Substitutions in a minibinder against a Bacteroidales S24/S26 peptidase domain protein

The target was a Peptidase S24/S26A/S26B/S26C domain-containing protein from a Bacteroidales bacterium: MAKTIIKDKAVMMEEIRTLISEGKTVSLTVKGNSMNPFMVHLRDQITLGPWTDEDIRPGTVALVKDIRGNYLIHRIIRRDPATVALLGDGNIGMTETATMDNIIGIMVSITRKGRTVTSHSACWRIYSFLWHILTPVRRYPLGLWRRLNADKVFDFTNAK

The starting binder was a 76-residue miniprotein: GVRIRPTPDGGVELDATAEDLERQPEPTVEPWPGYRPVVTVNPPLNPDDDTWIVVIEFFNIDDPDDYRSYLVTVTR

The predicted pose of the binder on its target:
């Protein structure tokens, strides 16, 4: 039996860092729209796991603590020698920066309605590649997807 | 069984053994008015791993910025 007192987000995320550094994986429920269309609010669960240097490349989805101190799960779009740049699949131009030491874990699988797809699958790799090269024009397919899938886009105004 | 209870100090209590989590992955969550619970149970990945990782999340129905998350480890 275990008993936990409420912890702020930062404490929880640092516990996840410790668990992943020990070789464990952690599954979380997706919140928000910043990884649309890849991930959908409350529909999808993701599994975060350990990483090695060769995992850290454009296309990898990672949990990071960015240089502003914010925790986020976004796709790496560029790797520099000491840092990575990230952009949520559902974001147009607001990028983030994290140091390599603050890459907490990488997304190794996604579970949707009981079915799990790993980062090694062809579908995942093809999507990740295509979404990456479409970055300059993604506003168009993303906008269309959101109009056609409005029921999957969390609407904060209607939640009130 | 596996029981989860919000506590008055704003935390959460998990009442489960590792054997409970292995046998019954569907937890019972005591209601927290205004919040929708989601529980994710992460079993050990291999025979050497003795740890269950339970992630408990509460979503405020009326405030999307009010998202409460808890992580509890259970060992056998």
């Amino acid at each position: 039996m275990a008993k936990t007192i409420i912890k702020d987000k930062a404490v929880m995320m640092e516990e996840i860092r410790t668990l992943i550094s020990e070789g464990k994986t952690v599954s979380l429920t997706v919140k928000g729209n910043s990884m649309n269309p890849f991930m959908v609010h409350l529909r999808d669960q993701i599994t975060l796991g350990p990483w090695t240097d060769e995992d850290i490349r454009p296309g990898t989805v990672a949990l990071v603590k960015d240089i502003r101190g914010n925790y986020l799960i976004h796709r790496i779009i560029r790797r520099d020698p000491a840092t990575v740049a990230l952009l949520g699949d559902g974001n147009i131009g607001m990028t983030e920066t994290a140091t390599m030491d603050n890459i907490i874990g990488i997304m190794v699988s996604i579970t949707r309605k009981g079915r799990t797809v790993t980062s090694h699958s062809a579908c995942w790799r093809i999507y990740s590649f295509l979404w990456h090269i479409l970055t300059p024009v993604r506003r168009y397919p993303l906008g269309l997807w959101r109009r056609l899938n409005a029921d999957k886009v969390f609407d904060f105004t209607n939640a009130k | 069984g596996v029981r989860i209870r919000p506590t008055p100090d704003g935390g959460v209590e998990l009442d489960a053994t590792a054997e409970d989590l292995e046998r019954q992955p569907e937890p019972t969550v005591e209601p927290w008015p205004g919040y929708r619970p989601v529980v994710t149970v992460n079993p050990p990945l291999n025979p050497d791993d003795d740890t269950w990782i339970v992630v408990i999340e509460f979503f405020n129905i009326d405030d999307p910025d009010d998202y409460r998350s808890y992580l509890v480890t259970v060992t056998r």

The site took in the target's N-terminal strand, the helix running past Met12 and Leu19, a second strand from Val26 to Thr29, nearby loops and the C-terminal tail. All structures and binding outcomes here were computed from modelled interfaces, and none was measured. Each step was compared with the parent sequence, meaning the best design up to that point. The starting binder had no reliable placement on the target.

Step 1. The tryptophan 32 to valine variant was predicted to keep the parent's affinity. This loop position lost a large aromatic ring, but neither version docked convincingly, so there were no contacts to compare. It was not kept.

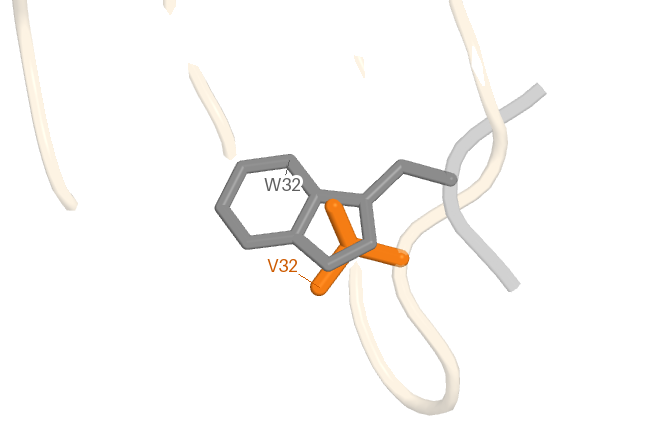
Binder tryptophan 32 to valine, with no target residue near enough to draw; close-ups show old side chains in gray, new ones in orange and target residues in blue. Here and below, any dashes link polar atoms that lie close in one sampled model; the discussion ignores those that don't recur across predictions.

Step 2. Alanine 16 to leucine, compared with the parent sequence, was predicted to preserve affinity. The extra hydrophobic bulk in this loop left the placement unresolved, and alanine stayed.

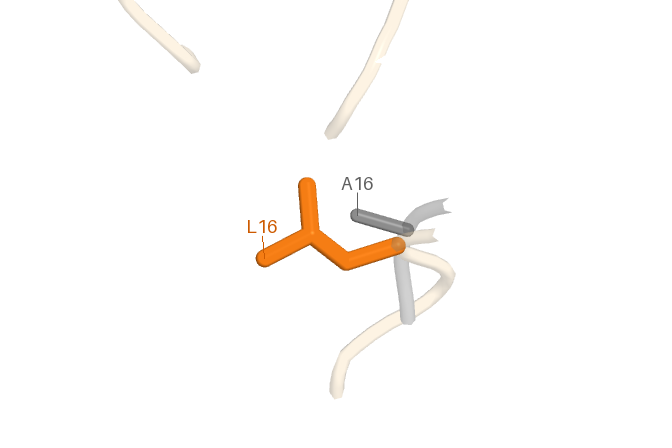
Binder alanine 16 to leucine, with no target residue close enough to show.

Step 3. Aspartate 65 to serine with valine 72 to methionine left predicted affinity about where it was. One removed a loop charge and the other lengthened a side chain on the binder's fifth strand. No dependable complex emerged, and both were dropped.

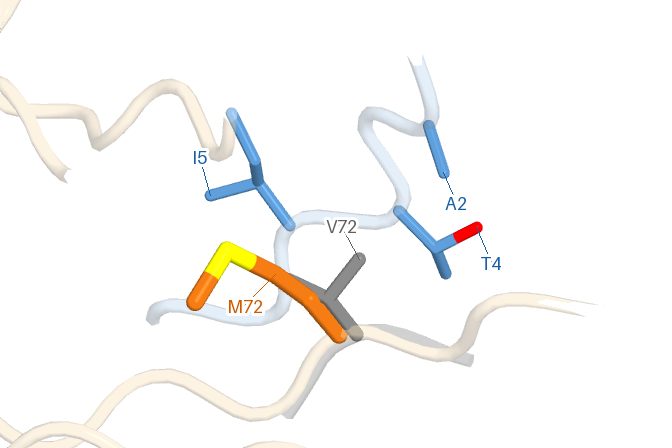
Binder valine 72 to methionine, with target Ala2, Thr4 and Ile5.

Step 4. Glutamate 13 to glutamine gave no real change in predicted binding. It removed a charge from the second strand while keeping the side chain's shape. With the binder still unplaced, the tie said little about this position, and glutamate stayed.

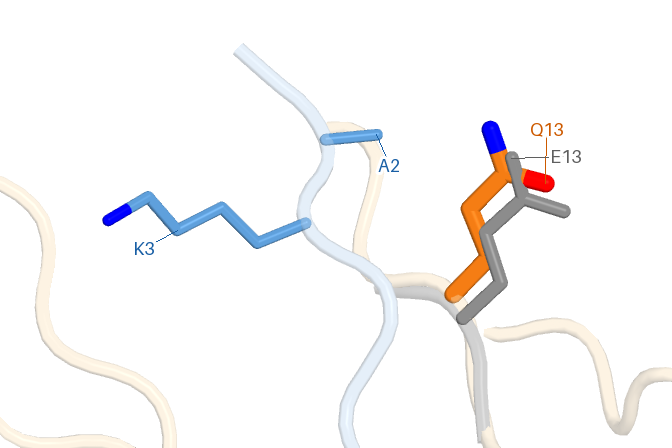
Binder glutamate 13 to glutamine, with target Ala2 and Lys3.

Step 5. Serine 69 to glycine was judged a greatly improved binder in the predictions. The design now settled on the target, with Gly69 on the fifth strand just grazing target Lys7 and Met12. Such light contact could hardly explain the gain. More likely, removing the side chain let the strand approach closely or adopt a backbone shape that serine disfavored. This became the parent sequence.

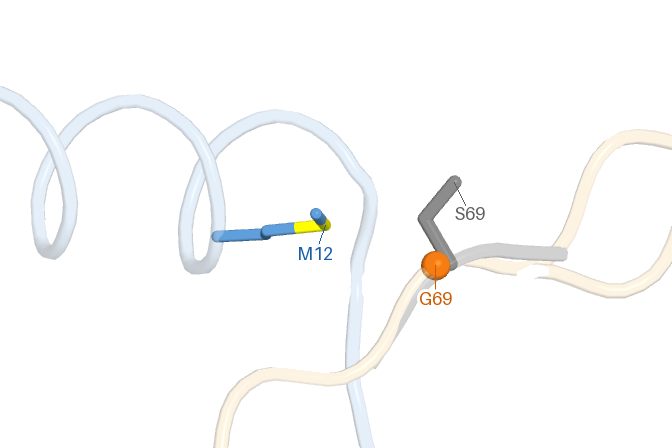
Binder serine 69 to glycine, with target Met12.

Step 6. The variant with leucine 14 to phenylalanine and tyrosine 70 to tryptophan was expected to lose affinity. Position 14, on the second strand, kept its backbone hydrogen bond to target Lys3. On the fifth strand, Tyr70 had rested against target Ile5 and Lys7, and tryptophan added Ile6. Binder Val55 also reached target Leu28, while binder Pro64 left target Ala159. The larger rings may have disturbed the fit, but neither could be blamed individually. Both were discarded.

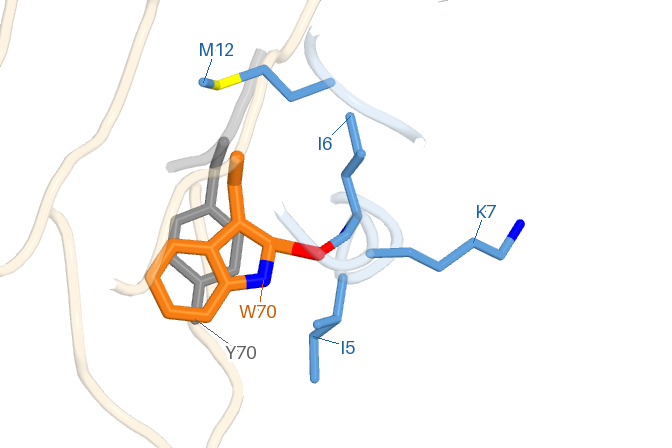
Binder tyrosine 70 to tryptophan, with target Ile5, Ile6, Lys7 and Met12.

Step 7. Leucine 71 to tyrosine was predicted to reduce affinity sharply relative to the parent. Leu71, on the fifth strand, had made a hydrophobic contact with Leu19 of the target helix. With tyrosine the complex was no longer reliably placed, suggesting that this particular arrangement could not accommodate the longer side chain. Leucine stayed.

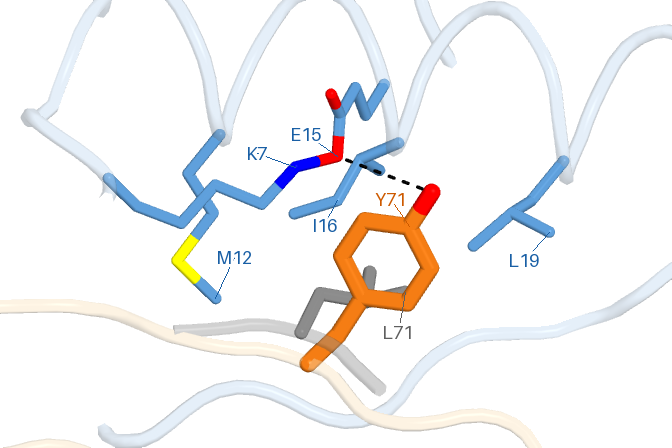
Binder leucine 71 to tyrosine, with target Lys7, Met12, Glu15, Ile16 and Leu19.

Step 8. Valine 12 to alanine left modelled affinity essentially as it was. Both residues, on the second strand, made a backbone hydrogen bond with target Ile5. That kind of strand pairing needs no particular side chain, which probably explained the tolerance. The parent was retained.

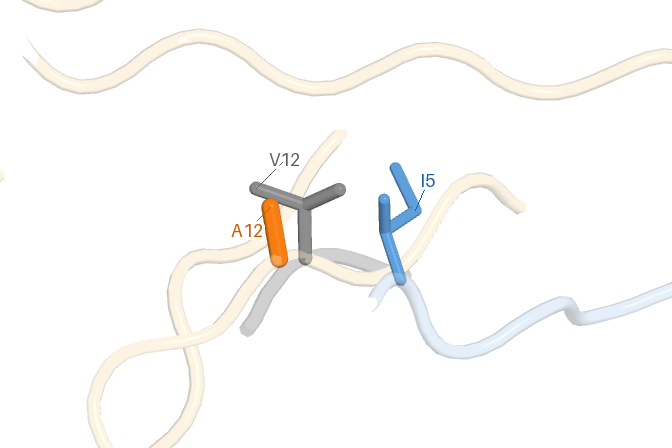
Binder valine 12 to alanine, with target Ile5.

Step 9. Glutamate 13 to serine with leucine 71 to lysine made a far worse predicted binder. Glu13 had lain against target Ala2 and Lys3, and Leu71 against target Leu19, but the variant had no stable placement. A charge facing the hydrophobic side of the helix was a plausible cause, as was shortening residue 13. The pair was rejected without separating the two.

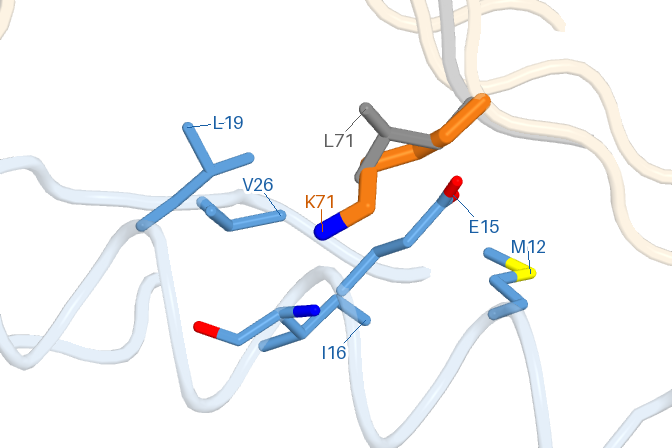
Binder leucine 71 to lysine, overlaid on the parent's pose, with target Met12, Glu15, Ile16, Leu19 and Val26.

Step 10. For threonine 40 to serine with tyrosine 70 to threonine, the computed verdict was an improved binder. Ser40, on the third strand, kept the hydrogen bond to target Gln45. Thr70 gave up the ring's contacts with target Ile5 and Lys7, instead nestling against target Thr4 and hydrogen bonding to it and to the Ile5 backbone.

The strand pairing shifted too. Binder Val12 now bonded to the backbone of target Thr4 and touched Ile6, binder Glu13 reached target Met1, and binder Leu71 left target Leu19. A small hydroxyl side chain at 70 plausibly suited this strand better than a ring, although Ser40 may have contributed. Both were carried forward.

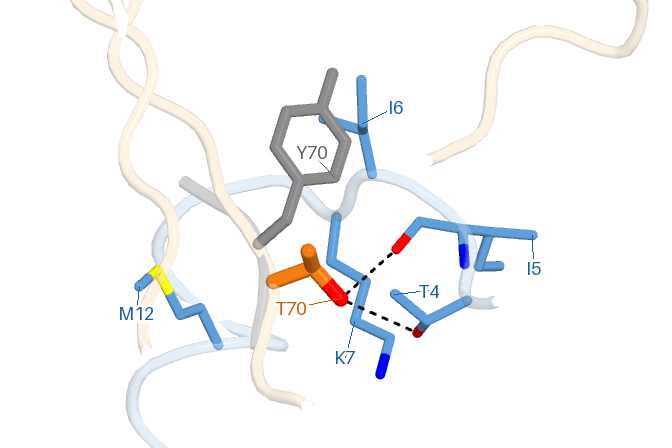
Binder tyrosine 70 to threonine, with target Thr4, Ile5, Ile6, Lys7 and Met12.

Step 11. The variant with arginine 3 to tyrosine and valine 12 to leucine was expected to hold the parent's affinity. Position 3, on the first strand, had no persistent target contact either way. Leu12 kept the backbone bond to target Thr4 but lost the packing on Ile6. Elsewhere, contacts formed with target Thr25, Leu19 and Leu42, while others with Leu28, Ile6 and Lys31 disappeared, apparently an even trade. The pair was not kept.

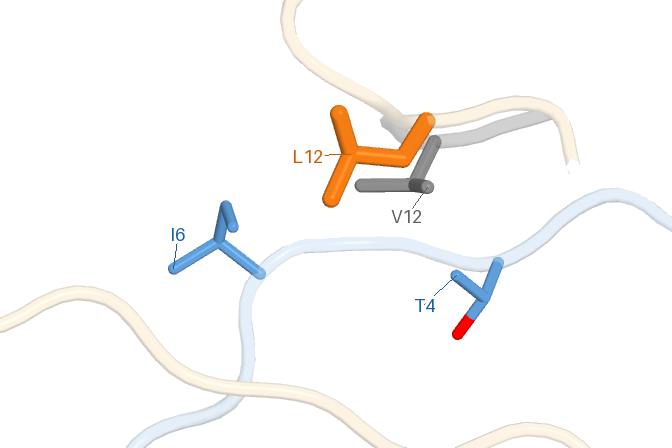
Binder valine 12 to leucine, with target Thr4 and Ile6.

Step 12. Leucine 71 to tyrosine, compared with the current parent, was predicted to preserve affinity. Leucine had been touching target Met12 and Ile16, whereas tyrosine reached Glu15 and Leu19 and made a backbone hydrogen bond to Thr4. Binder Thr7 and Asp9 engaged target Lys3, and binder Gly10 paired with target Ile6, but binder Tyr67 lost target Met12. The contrast with step 7 suggested that the arrangement adopted in step 10 had made room for the ring. The parent stayed unchanged.

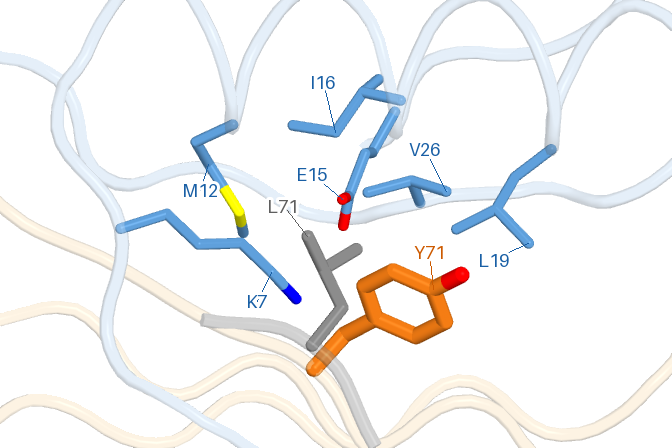
Binder leucine 71 to tyrosine, with target Lys7, Met12, Glu15, Ile16, Leu19 and Val26.

Step 13. Phenylalanine 59 to tryptophan weakened predicted affinity. From the fourth strand, Phe59 had packed against target Thr29, Lys31 and Leu42, and tryptophan retained only Lys31. Binder Arg36 also lost target Leu42, though binder Ser40 gained target Ser27. The indole was probably too large to sit where the phenyl ring had, and phenylalanine stayed.

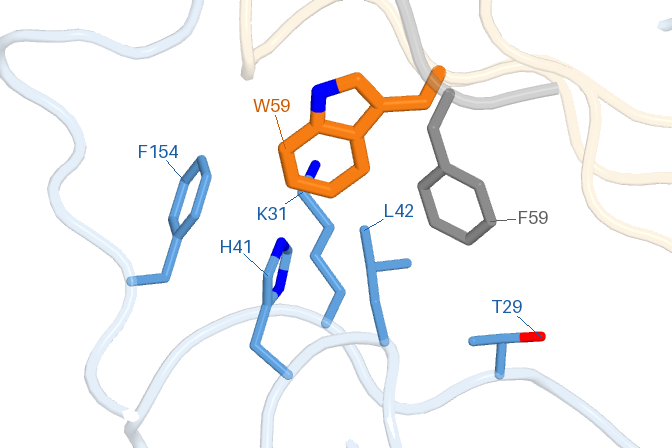
Binder phenylalanine 59 to tryptophan, with target Thr29, Lys31, His41, Leu42 and Phe154.

Step 14. Arginine 3 to tyrosine with leucine 71 to tyrosine gave a better predicted binder. Tyr71 again exchanged target Met12 and Ile16 for Glu15 and Leu19, where a ring could cover both the leucine and the glutamate's aliphatic stem. Binder Thr7 gained target Lys3, and binder Tyr67 lost target Met12. Tyr3 still made no lasting target contact. Since Tyr71 alone had only tied, Tyr3 may have helped indirectly through the binder's fold, but the contacts did not show how. Both entered the parent sequence.

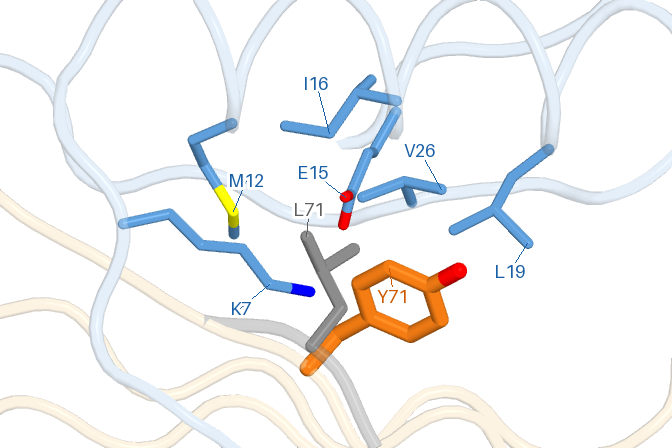
Binder leucine 71 to tyrosine, with target Lys7, Met12, Glu15, Ile16, Leu19 and Val26.

Step 15. Leucine 14 to tyrosine with isoleucine 53 to glutamate was modelled as a severely impaired binder. Leu14 had paired with the backbone of target Ala2, and Ile53, on the fourth strand, had packed against target Leu19 and Lys24. The variant could not be placed with confidence. Forcing a carboxylate against Leu19 was a likely cost, even with a lysine nearby, and the ring at 14 may have added strain. Neither was kept.

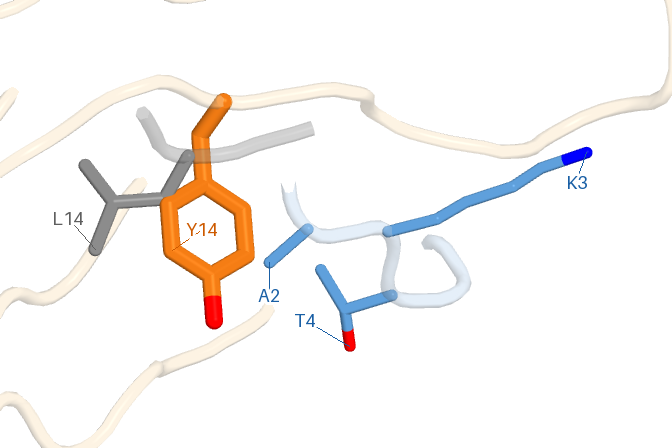
Binder leucine 14 to tyrosine, with target Ala2, Lys3 and Thr4.

Step 16. The variant with glutamate 13 to threonine and glutamate 57 to leucine was predicted to lose a great deal of affinity. Thr13 kept the contacts with target Met1 and Lys3. Glu57, on the fourth strand, had packed against target Leu28 and Thr29 and hydrogen bonded to both the backbone and side chain of Thr29. Leucine could form neither bond and touched target Met12 instead. New contacts elsewhere with target Lys3, Thr29 and Gln45 did not compensate. The lost bonds were the likelier cause, though not isolated, and both substitutions were dropped.

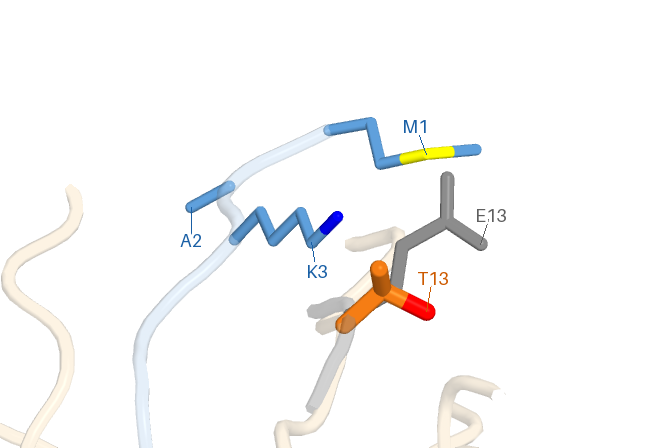
Binder glutamate 13 to threonine, with target Met1, Ala2 and Lys3.

Step 17. Leucine 14 to isoleucine with valine 72 to threonine was predicted to reduce affinity relative to the parent. Ile14 kept the backbone bond to target Ala2, but position 72 moved its packing from target Thr4 to Ala2, and binder Thr7 lost target Lys3. Altered branching at 14 or added polarity at 72 may have loosened the fit around the target's N-terminal strand. The parent was retained.

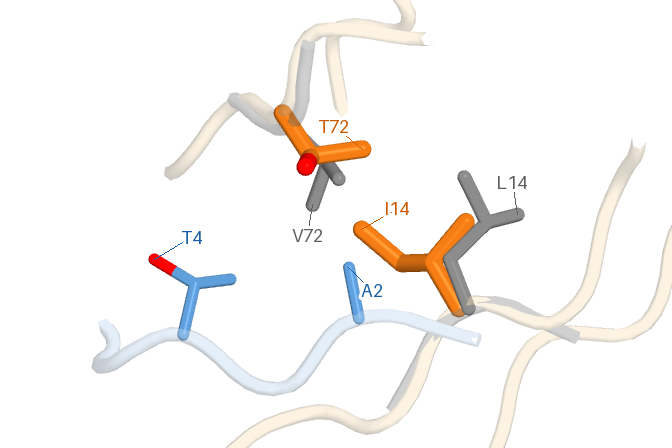
Binder leucine 14 to isoleucine and valine 72 to threonine, with target Ala2 and Thr4.

The best design overall came from step 14: GVYIRPTPDGGVELDATAEDLERQPEPTVEPWPGYRPVVSVNPPLNPDDDTWIVVIEFFNIDDPDDYRGTYVTVTR

It carried Tyr3, Ser40, Gly69, Thr70 and Tyr71, had a confidently modelled interface, and was predicted to bind far better than the start.

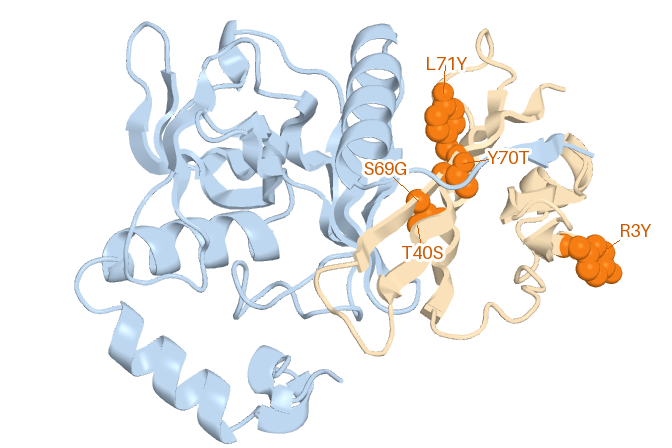
The whole final complex, with the target in pale blue, the binder in pale orange and side chains that differ from the start as orange spheres.

The predictions favored a binder that held the target's N-terminal strand between two of its own. On one side, binder residues 12 and 14 paired through their backbones with target Thr4 and Ala2. On the other, Gly69 paired with target Lys7, Thr70 hydrogen bonded to target Thr4 and Ile5, and Val72 packed on Thr4. Glycine at 69 was the clearest single gain, and a small polar residue at 70 fared better than a ring, though in paired substitutions. Position 12 was forgiving, whereas every variant that replaced Leu14 did worse, always alongside another change.

Against target Leu19, the models favored hydrophobic surface from binder Ile53 and position 71, where tyrosine fitted only after the changes at 40 and 70. Around target Thr29 they favored a hydrogen-bond acceptor at binder 57 and a phenylalanine-sized ring at 59. Binder Ser40 and Asn42 supplied hydrogen bonds to target Gln45 and Ser27, and the untested Asp49 and Pro64 engaged target Lys24 and the C-terminal tail. The changes to avoid, by these predictions, were tryptophan at 59 and, less certainly, charges facing target Leu19, large rings at 14 or 70, and a purely hydrophobic residue at 57.